The target is an ABM domain-containing protein, named for the antibiotic biosynthesis monooxygenase fold. The site considered here spans part of its β-sheet, the adjoining loops and a short helix near the C-terminus. The binder is an 86-residue miniprotein with three helices and one strand. All complexes described here are computer models, and every binding outcome is a prediction drawn from them.

Target sequence: MAWVETIVCSSKKGTDARLRRMLKARQEFKRRQDGCIGAWIGRGPGDSDMLLVQSAFESAEDWKSISKEIQSTLDVEDGGIEGLLLGPPLVGIFEIPNDQLQSMKFADQP

Starting binder sequence: MLSPQQKLLLLLHALQMAAALKKAVAKSKDKEVRKEYAEAKKEVEKIAKEKGVKLIEYDKPMSNLKKEILKFFVKQFSRMVKELKQ

Modelled complex:
Amino acid sequence: MAWVETIVCSSKKGTDARLRRMLKARQEFKRRQDGCIGAWIGRGPGDSDMLLVQSAFESAEDWKSISKEIQSTLDVEDGGIEGLLLGPPLVGIFEIPNDQLQSMKFADQP
Amino acid sequence: MLSPQQKLLLLLHALQMAAALKKAVAKSKDKEVRKEYAEAKKEVEKIAKEKGVKLIEYDKPMSNLKKEILKFFVKQFSRMVKELKQ
């Protein structure tokens, strides 16, 4: 079983490019860490400008450890993403069978 | 039309929506809203069980929604679940 964090968020007007750069930096950081299976950015379903930010980890401990390191490094350096968001993000944590993750071929969405 | 990856992402989003709406729907007096939510929830939970997907934690339930906003979100939730079945 893998642990998947799903974050659903939308940018304030005029902040989209900065938000995407900051999210990309976070996803790239996660991908370099032991215990991260993958990290990507997609779009939510429908016509909304919602971003679907997902990261997969081998364990809950990996998820917590990597999240804490982001809070103490990247968030300190750039102020974190919350100020760029239209409202509070939706955060969900899921258990997913590893074979579901291996069948994923995440298509980048503009 | 949806790829397996897109269907998995939509499933996760639908499960988050079901959890977020649960309290507001339970308080609703609108029988059609309650019925539509219950039917969509039954279907999404069936799909989640088939794929072994389980929501562990969700931190922001919507408990105080105006009637028209609740109706809109329940319709969006129902639409997402119908797309999963395609």

Each variant is compared with the parent sequence, the best design up to that point. The starting binder has no reliably modelled position on the target.

The first variant combines K54M and E57N, replacing two charged residues on the binder's strand that have no contacts to assign. The prediction is essentially unchanged. The binder still finds no settled position, and the parent is kept.

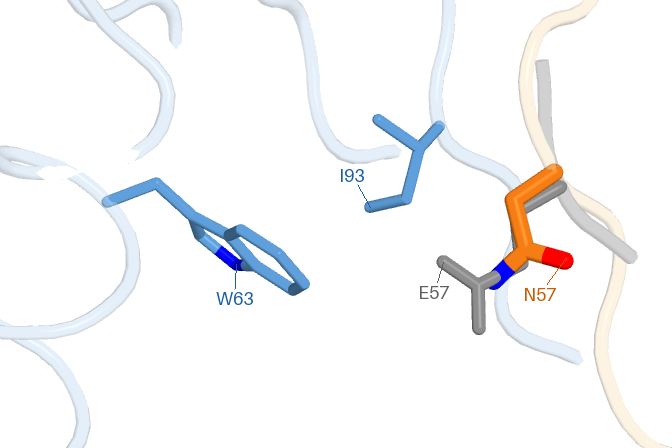
Binder edit E57N near target W63 and I93, with the old side chain gray, the new one orange and target residues blue, as in all close-ups. In every panel, a dashed line is a polar contact in that particular model; a bond that most other predictions lack is treated as absent in the text.

Y58R and D59S alter the end of that strand and the following loop, again without defined contacts. The pair is predicted to strengthen binding and becomes the parent sequence. The binder now docks: S59 lies against target V91, pairs with it backbone to backbone and also hydrogen-bonds to its main chain through the side chain, while R58 only grazes V91 and G92. A small hydroxyl may suit this strand edge better than a carboxylate, although neither edit is tested alone.

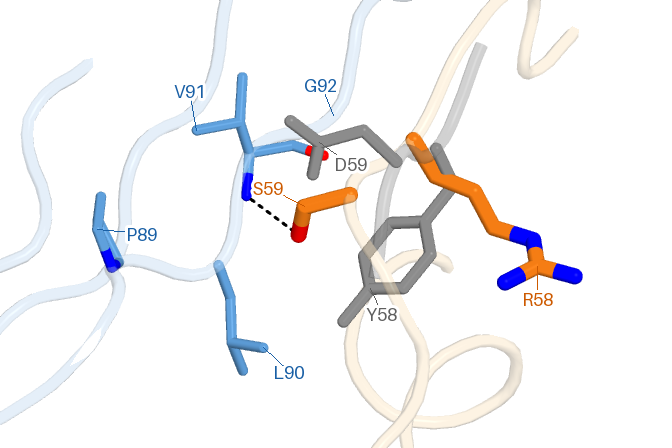
Binder edits Y58R and D59S beside target P89, L90, V91 and G92.

In the loop before the strand, G52T replaces a glycine that brushes target M1, E95 and P97, and V53I enlarges a valine resting on target I96. The edits are predicted to be harmless but are not adopted. T52 meets P97 and I53 stays on I96, so modest growth seems tolerated here.

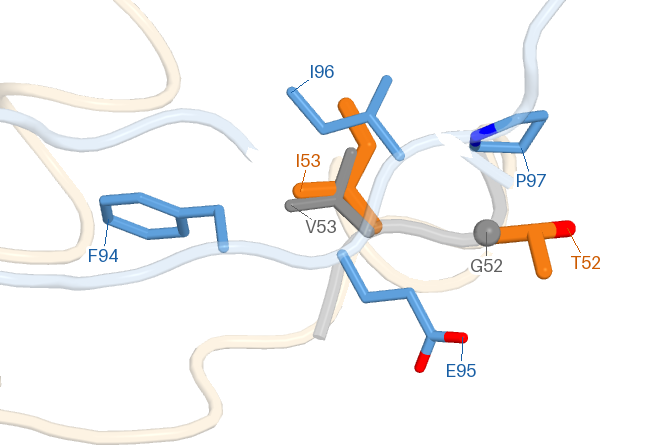
Binder edits G52T and V53I with target F94, E95, I96 and P97.

L9F and V53F put aromatic rings in place of the first helix's L9, which contacts target Q54 and M104, and V53, which contacts target I96. This variant comes out behind in the prediction. The docking becomes uncertain, perhaps because one or both rings are too bulky.

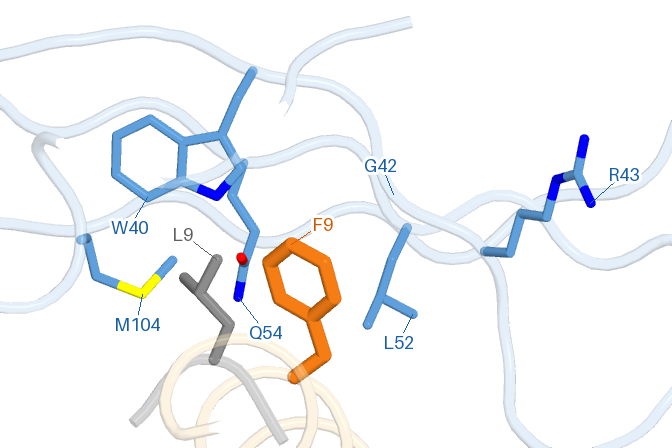
Binder edit L9F among target residues including L52, Q54 and M104.

The next variant pairs I56L with S59H. Binder I56 touches target W3, I93, F94 and E95 and shares backbone hydrogen bonding with I93, while S59 holds V91. The edits are expected to reduce affinity, and no dependable complex emerges. Leucine favors strands less than isoleucine does, and histidine is much larger than serine, so either could disturb the pairing.

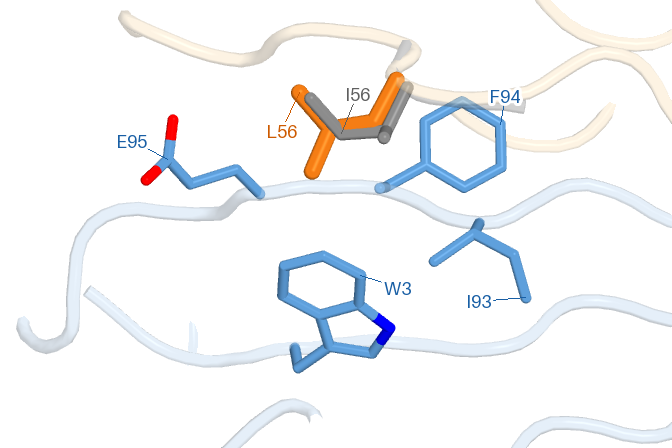
Binder edit I56L with target W3, I93, F94 and E95.

L9S shortens the side chain facing target Q54 and M104, while G52I adds a branched one where glycine skims target M1, E95 and P97. Together they are predicted to destabilize the complex severely. The binder loses its defined placement, and this variant alone cannot show which edit is responsible.

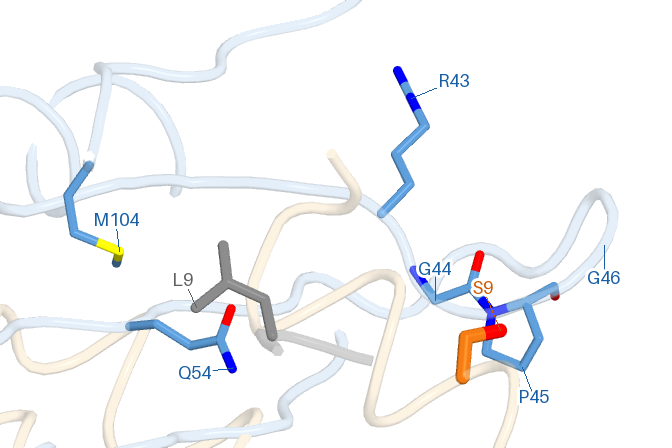
Binder edit L9S, overlaid on the parent's pose, near target P45, Q54 and M104.

K51A trims a lysine of the second helix that lightly touches target P97 and Q100, and S59A removes the hydroxyl bonded to target V91. Binding is predicted to weaken, leaving the binder's position unresolved. Loss of the serine's hydrogen bond is a plausible cause, though K51A may contribute.

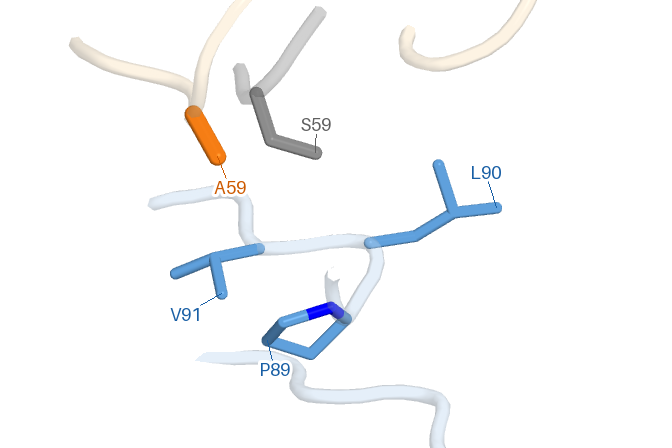
Binder edit S59A beside target P89, L90 and V91.

L12P and L55A replace two leucines, one on the first helix against target V4, F94 and I96, the other on the strand against target G92 and F94. The variant falls far behind in the prediction and has no trustworthy docking. Proline disrupts helices and alanine covers little surface, so the hydrophobic enclosure of F94 probably suffers from both sides.

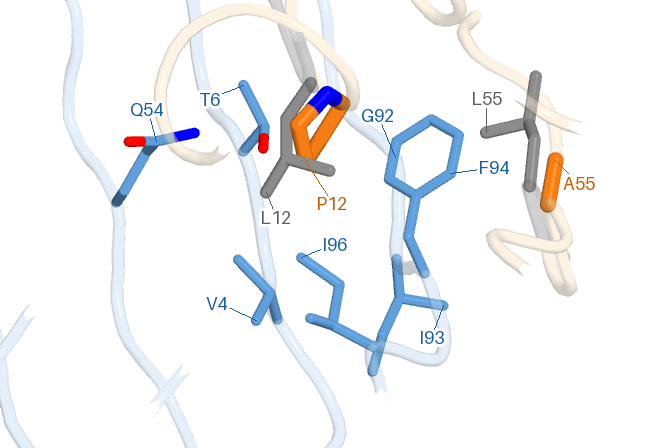
Binder edits L12P and L55A around target V4, G92, F94 and I96.

L9S returns, now with H13V. In the parent, L9 contacts target Q54 and M104, and H13 lies on target P45 and L52. This combination is expected to enhance affinity and is carried forward. S9 hydrogen-bonds to Q54, and V13 adds target V8 to the histidine's contacts. Binder Q5 also gains a contact with target S103, and binder Q16 with target V91. Each new side chain appears to match its surroundings, polar beside Q54 and nonpolar beside V8. Since serine is acceptable here, the earlier setback may owe more to G52I.

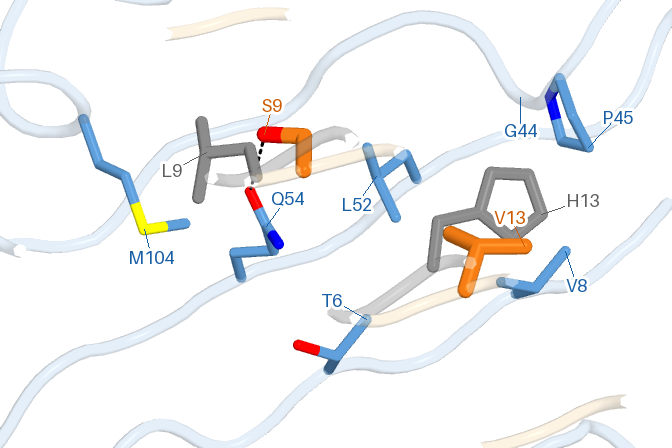
Binder edits L9S and H13V with target V8, P45, L52, Q54 and M104.

P4D changes a residue at the start of the first helix that just reaches target S103. E57K reverses the charge of one that lies against target I93 and pairs with its backbone. Predicted binding hardly moves, and the parent stands. Both positions keep their contacts, as might be expected when one is peripheral and the other bonds through its main chain.

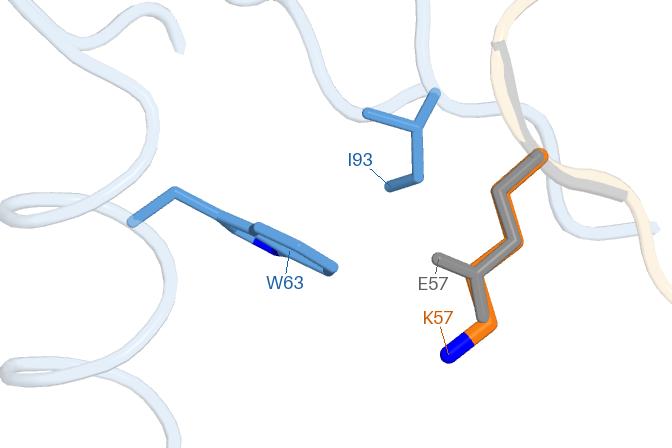
Binder edit E57K near target W63 and I93.

V13F and E57W enlarge the residues facing target V8, P45 and L52 and target I93, respectively. The variant comes out level in the prediction and is set aside. F13 additionally reaches target G44 and M50, and W57 reaches V91, but binder Q5, L8 and Q16 lose contact with target S103, Q100 and G92, respectively. The gains and losses may cancel.

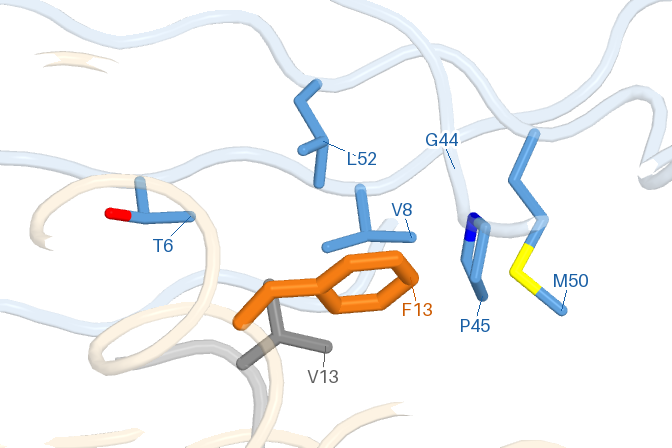
Binder edit V13F among target V8, G44, P45, M50 and L52.

V53M lengthens the residue on target I96, and K54F replaces a lysine whose backbone pairs with target E95. The edits are predicted to be harmful. Yet M53 keeps I96 and adds target Q100, and F54 retains the backbone bond, so the contacts do not explain the decline.

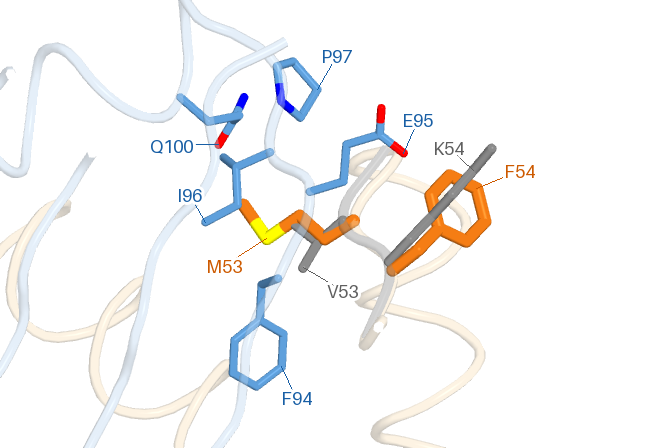
Binder edits V53M and K54F with target E95, I96, P97 and Q100.

P4T and M17F alter two first-helix residues with only glancing contacts, to target S103 and L90 respectively. Affinity is expected to stay about the same, and the parent is retained. T4 remains marginal. F17 settles against target P45 and L90, but binder Q16 loses target V91, which may offset the added surface.

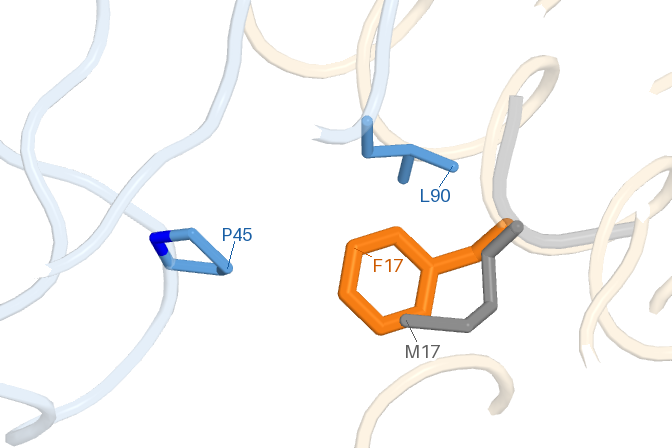
Binder edit M17F near target P45 and L90.

L12I and L55V substitute β-branched residues for the leucine on target V4, F94 and I96 and the leucine on target G92 and F94. Binding is predicted to weaken sharply, and the model no longer places the binder reliably. Both replacements are hydrophobic, which suggests that shape and reach also matter in at least one of these positions.

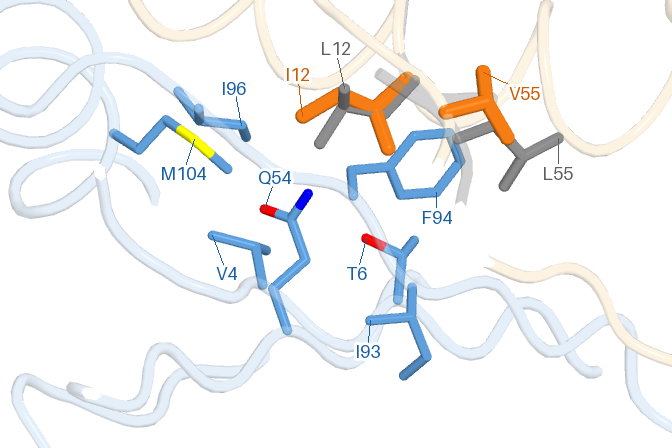
Binder edits L12I and L55V with target V4, I93, F94 and I96.

L12E introduces a charge against target V4, F94 and I96, while K51I replaces a lysine now resting on target Q100. The pair is predicted to be very harmful, with no well-defined complex. Burying a carboxylate among nonpolar side chains is the likeliest cost, although K51I is not tested separately.

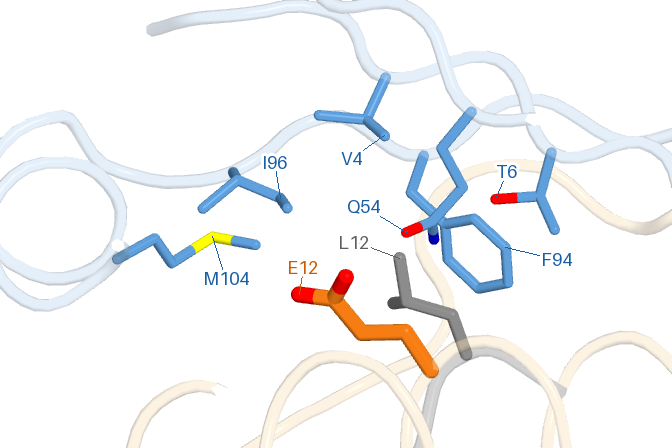
Binder edit L12E facing target V4, F94, I96 and M104.

Q5M changes a residue lying along target S103, M104 and A107, and E57Y puts a ring beside target I93. The prediction shows no real difference, so neither is kept. Both new residues reproduce the old contacts, further suggesting that position 57 is indifferent to its side chain.

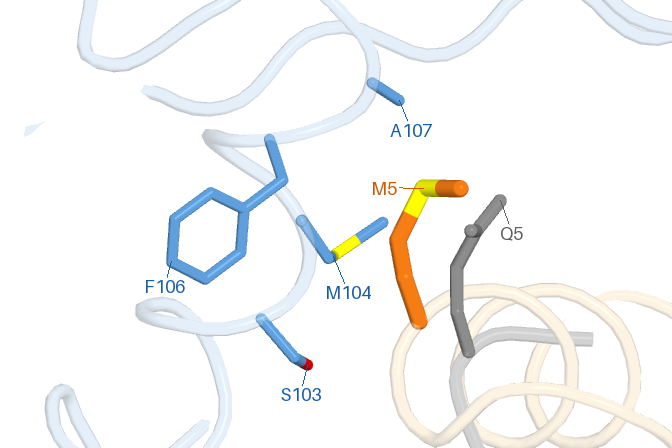
Binder edit Q5M with target S103, M104, F106 and A107.

G52A adds a methyl group to the glycine skirting target M1, E95 and P97, and K54R exchanges the basic residue paired with the backbone of target E95. The variant is expected to reduce affinity greatly, and its docking is uncertain. The contacts offer no explanation, and because threonine was tolerated at position 52, a strict need for glycine is unlikely.

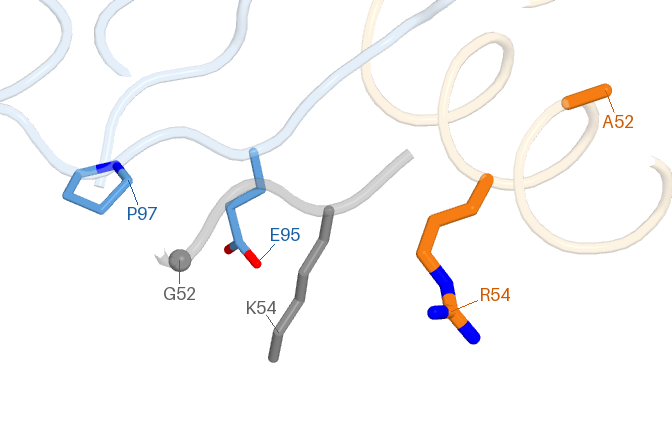
Binder edits G52A and K54R, overlaid on the parent's pose, near target E95 and P97.

V13R places a charge where valine meets target V8, P45 and L52, and L15G removes a side chain that leans on target F94. These edits are predicted to destabilize the complex markedly, leaving no credible binding position. Arginine may suit the nonpolar patch poorly, while glycine could both uncover F94 and loosen the helix.

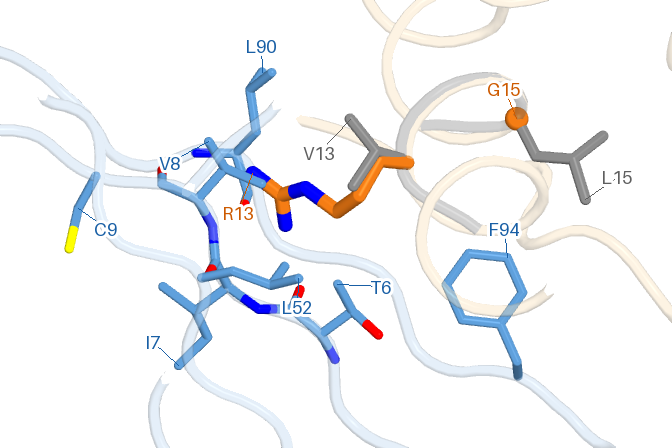
Binder edits V13R and L15G, overlaid on the parent's pose, with target V8, L52 and F94.

Q16T shortens a glutamine that touches target T6, V91, G92 and F94 and hydrogen-bonds to the backbones of T6 and L90. It comes with F72K, at a third-helix position without steady target contact. The variant comes out far ahead in the prediction and is adopted. T16 gives up the hydrogen bonds and sits against target L90 and V91, while K72 still makes no lasting contact. Binder A20 and M62 now reach L90, and binder V53 reaches F94. The shorter residue may let the binder seat more closely, but F72K could also act indirectly through the binder's fold.

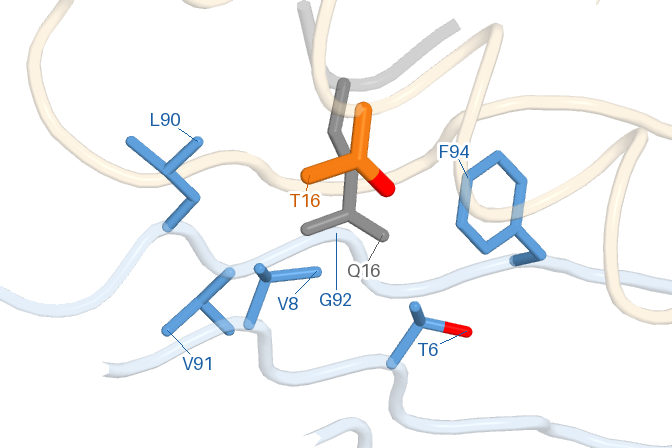
Binder edit Q16T among target T6, L90, V91, G92 and F94.

This variant is the best design overall. It carries L9S, H13V, Q16T, Y58R, D59S and F72K, has a confidently modelled interface, and is predicted to bind far more strongly than the starting sequence.

Final binder sequence: MLSPQQKLSLLLVALTMAAALKKAVAKSKDKEVRKEYAEAKKEVEKIAKEKGVKLIERSKPMSNLKKEILKKFVKQFSRMVKELKQ

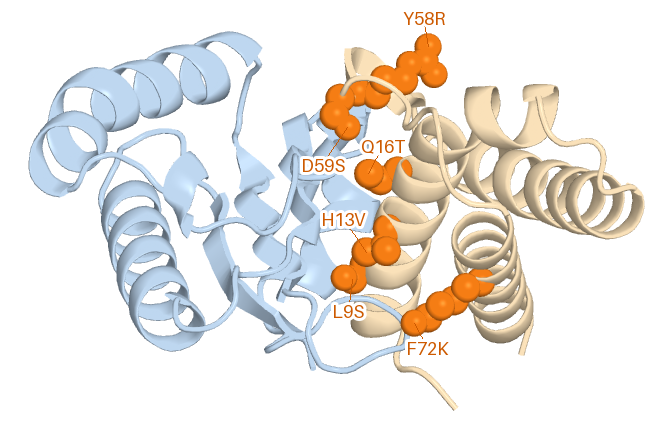
The final complex, with the target pale blue, the binder pale orange and side chains that differ from the start shown as orange spheres.

For this target, the predictions favor a binder that pairs with the edge of the sheet and covers the hydrophobic surface beside it. Binder residues 54, 56, 57 and 59 make backbone hydrogen bonds to target E95, I93 and V91, with isoleucine favored at 56 and serine at 59, whereas 57 accepts charged or aromatic side chains. Binder L12, L15, V53 and L55 surround target F94, calling for leucines at 12, 15 and 55 and valine or isoleucine at 53. Around this core, the models favor serine at 9 for target Q54, a nonpolar residue at 13 for target P45 and L52, and compact threonine at 16 for target L90 and V91. Binder Q5, L8 and K51 meet the target's C-terminal helix, and binder Q76 and M80 cover target P45.

Because the edits come in pairs, the cautions for single positions are inferences. The predictions argue against charge at 12 or 13, proline or glycine in the contacting stretch of the first helix, reshaping the leucines around F94, losing the hydroxyl at 59, and large side chains at 53. Even conservative edits at 52 and 54 carry risk, and extra aromatic contacts at 13, 17 or 57 bring no predicted gain.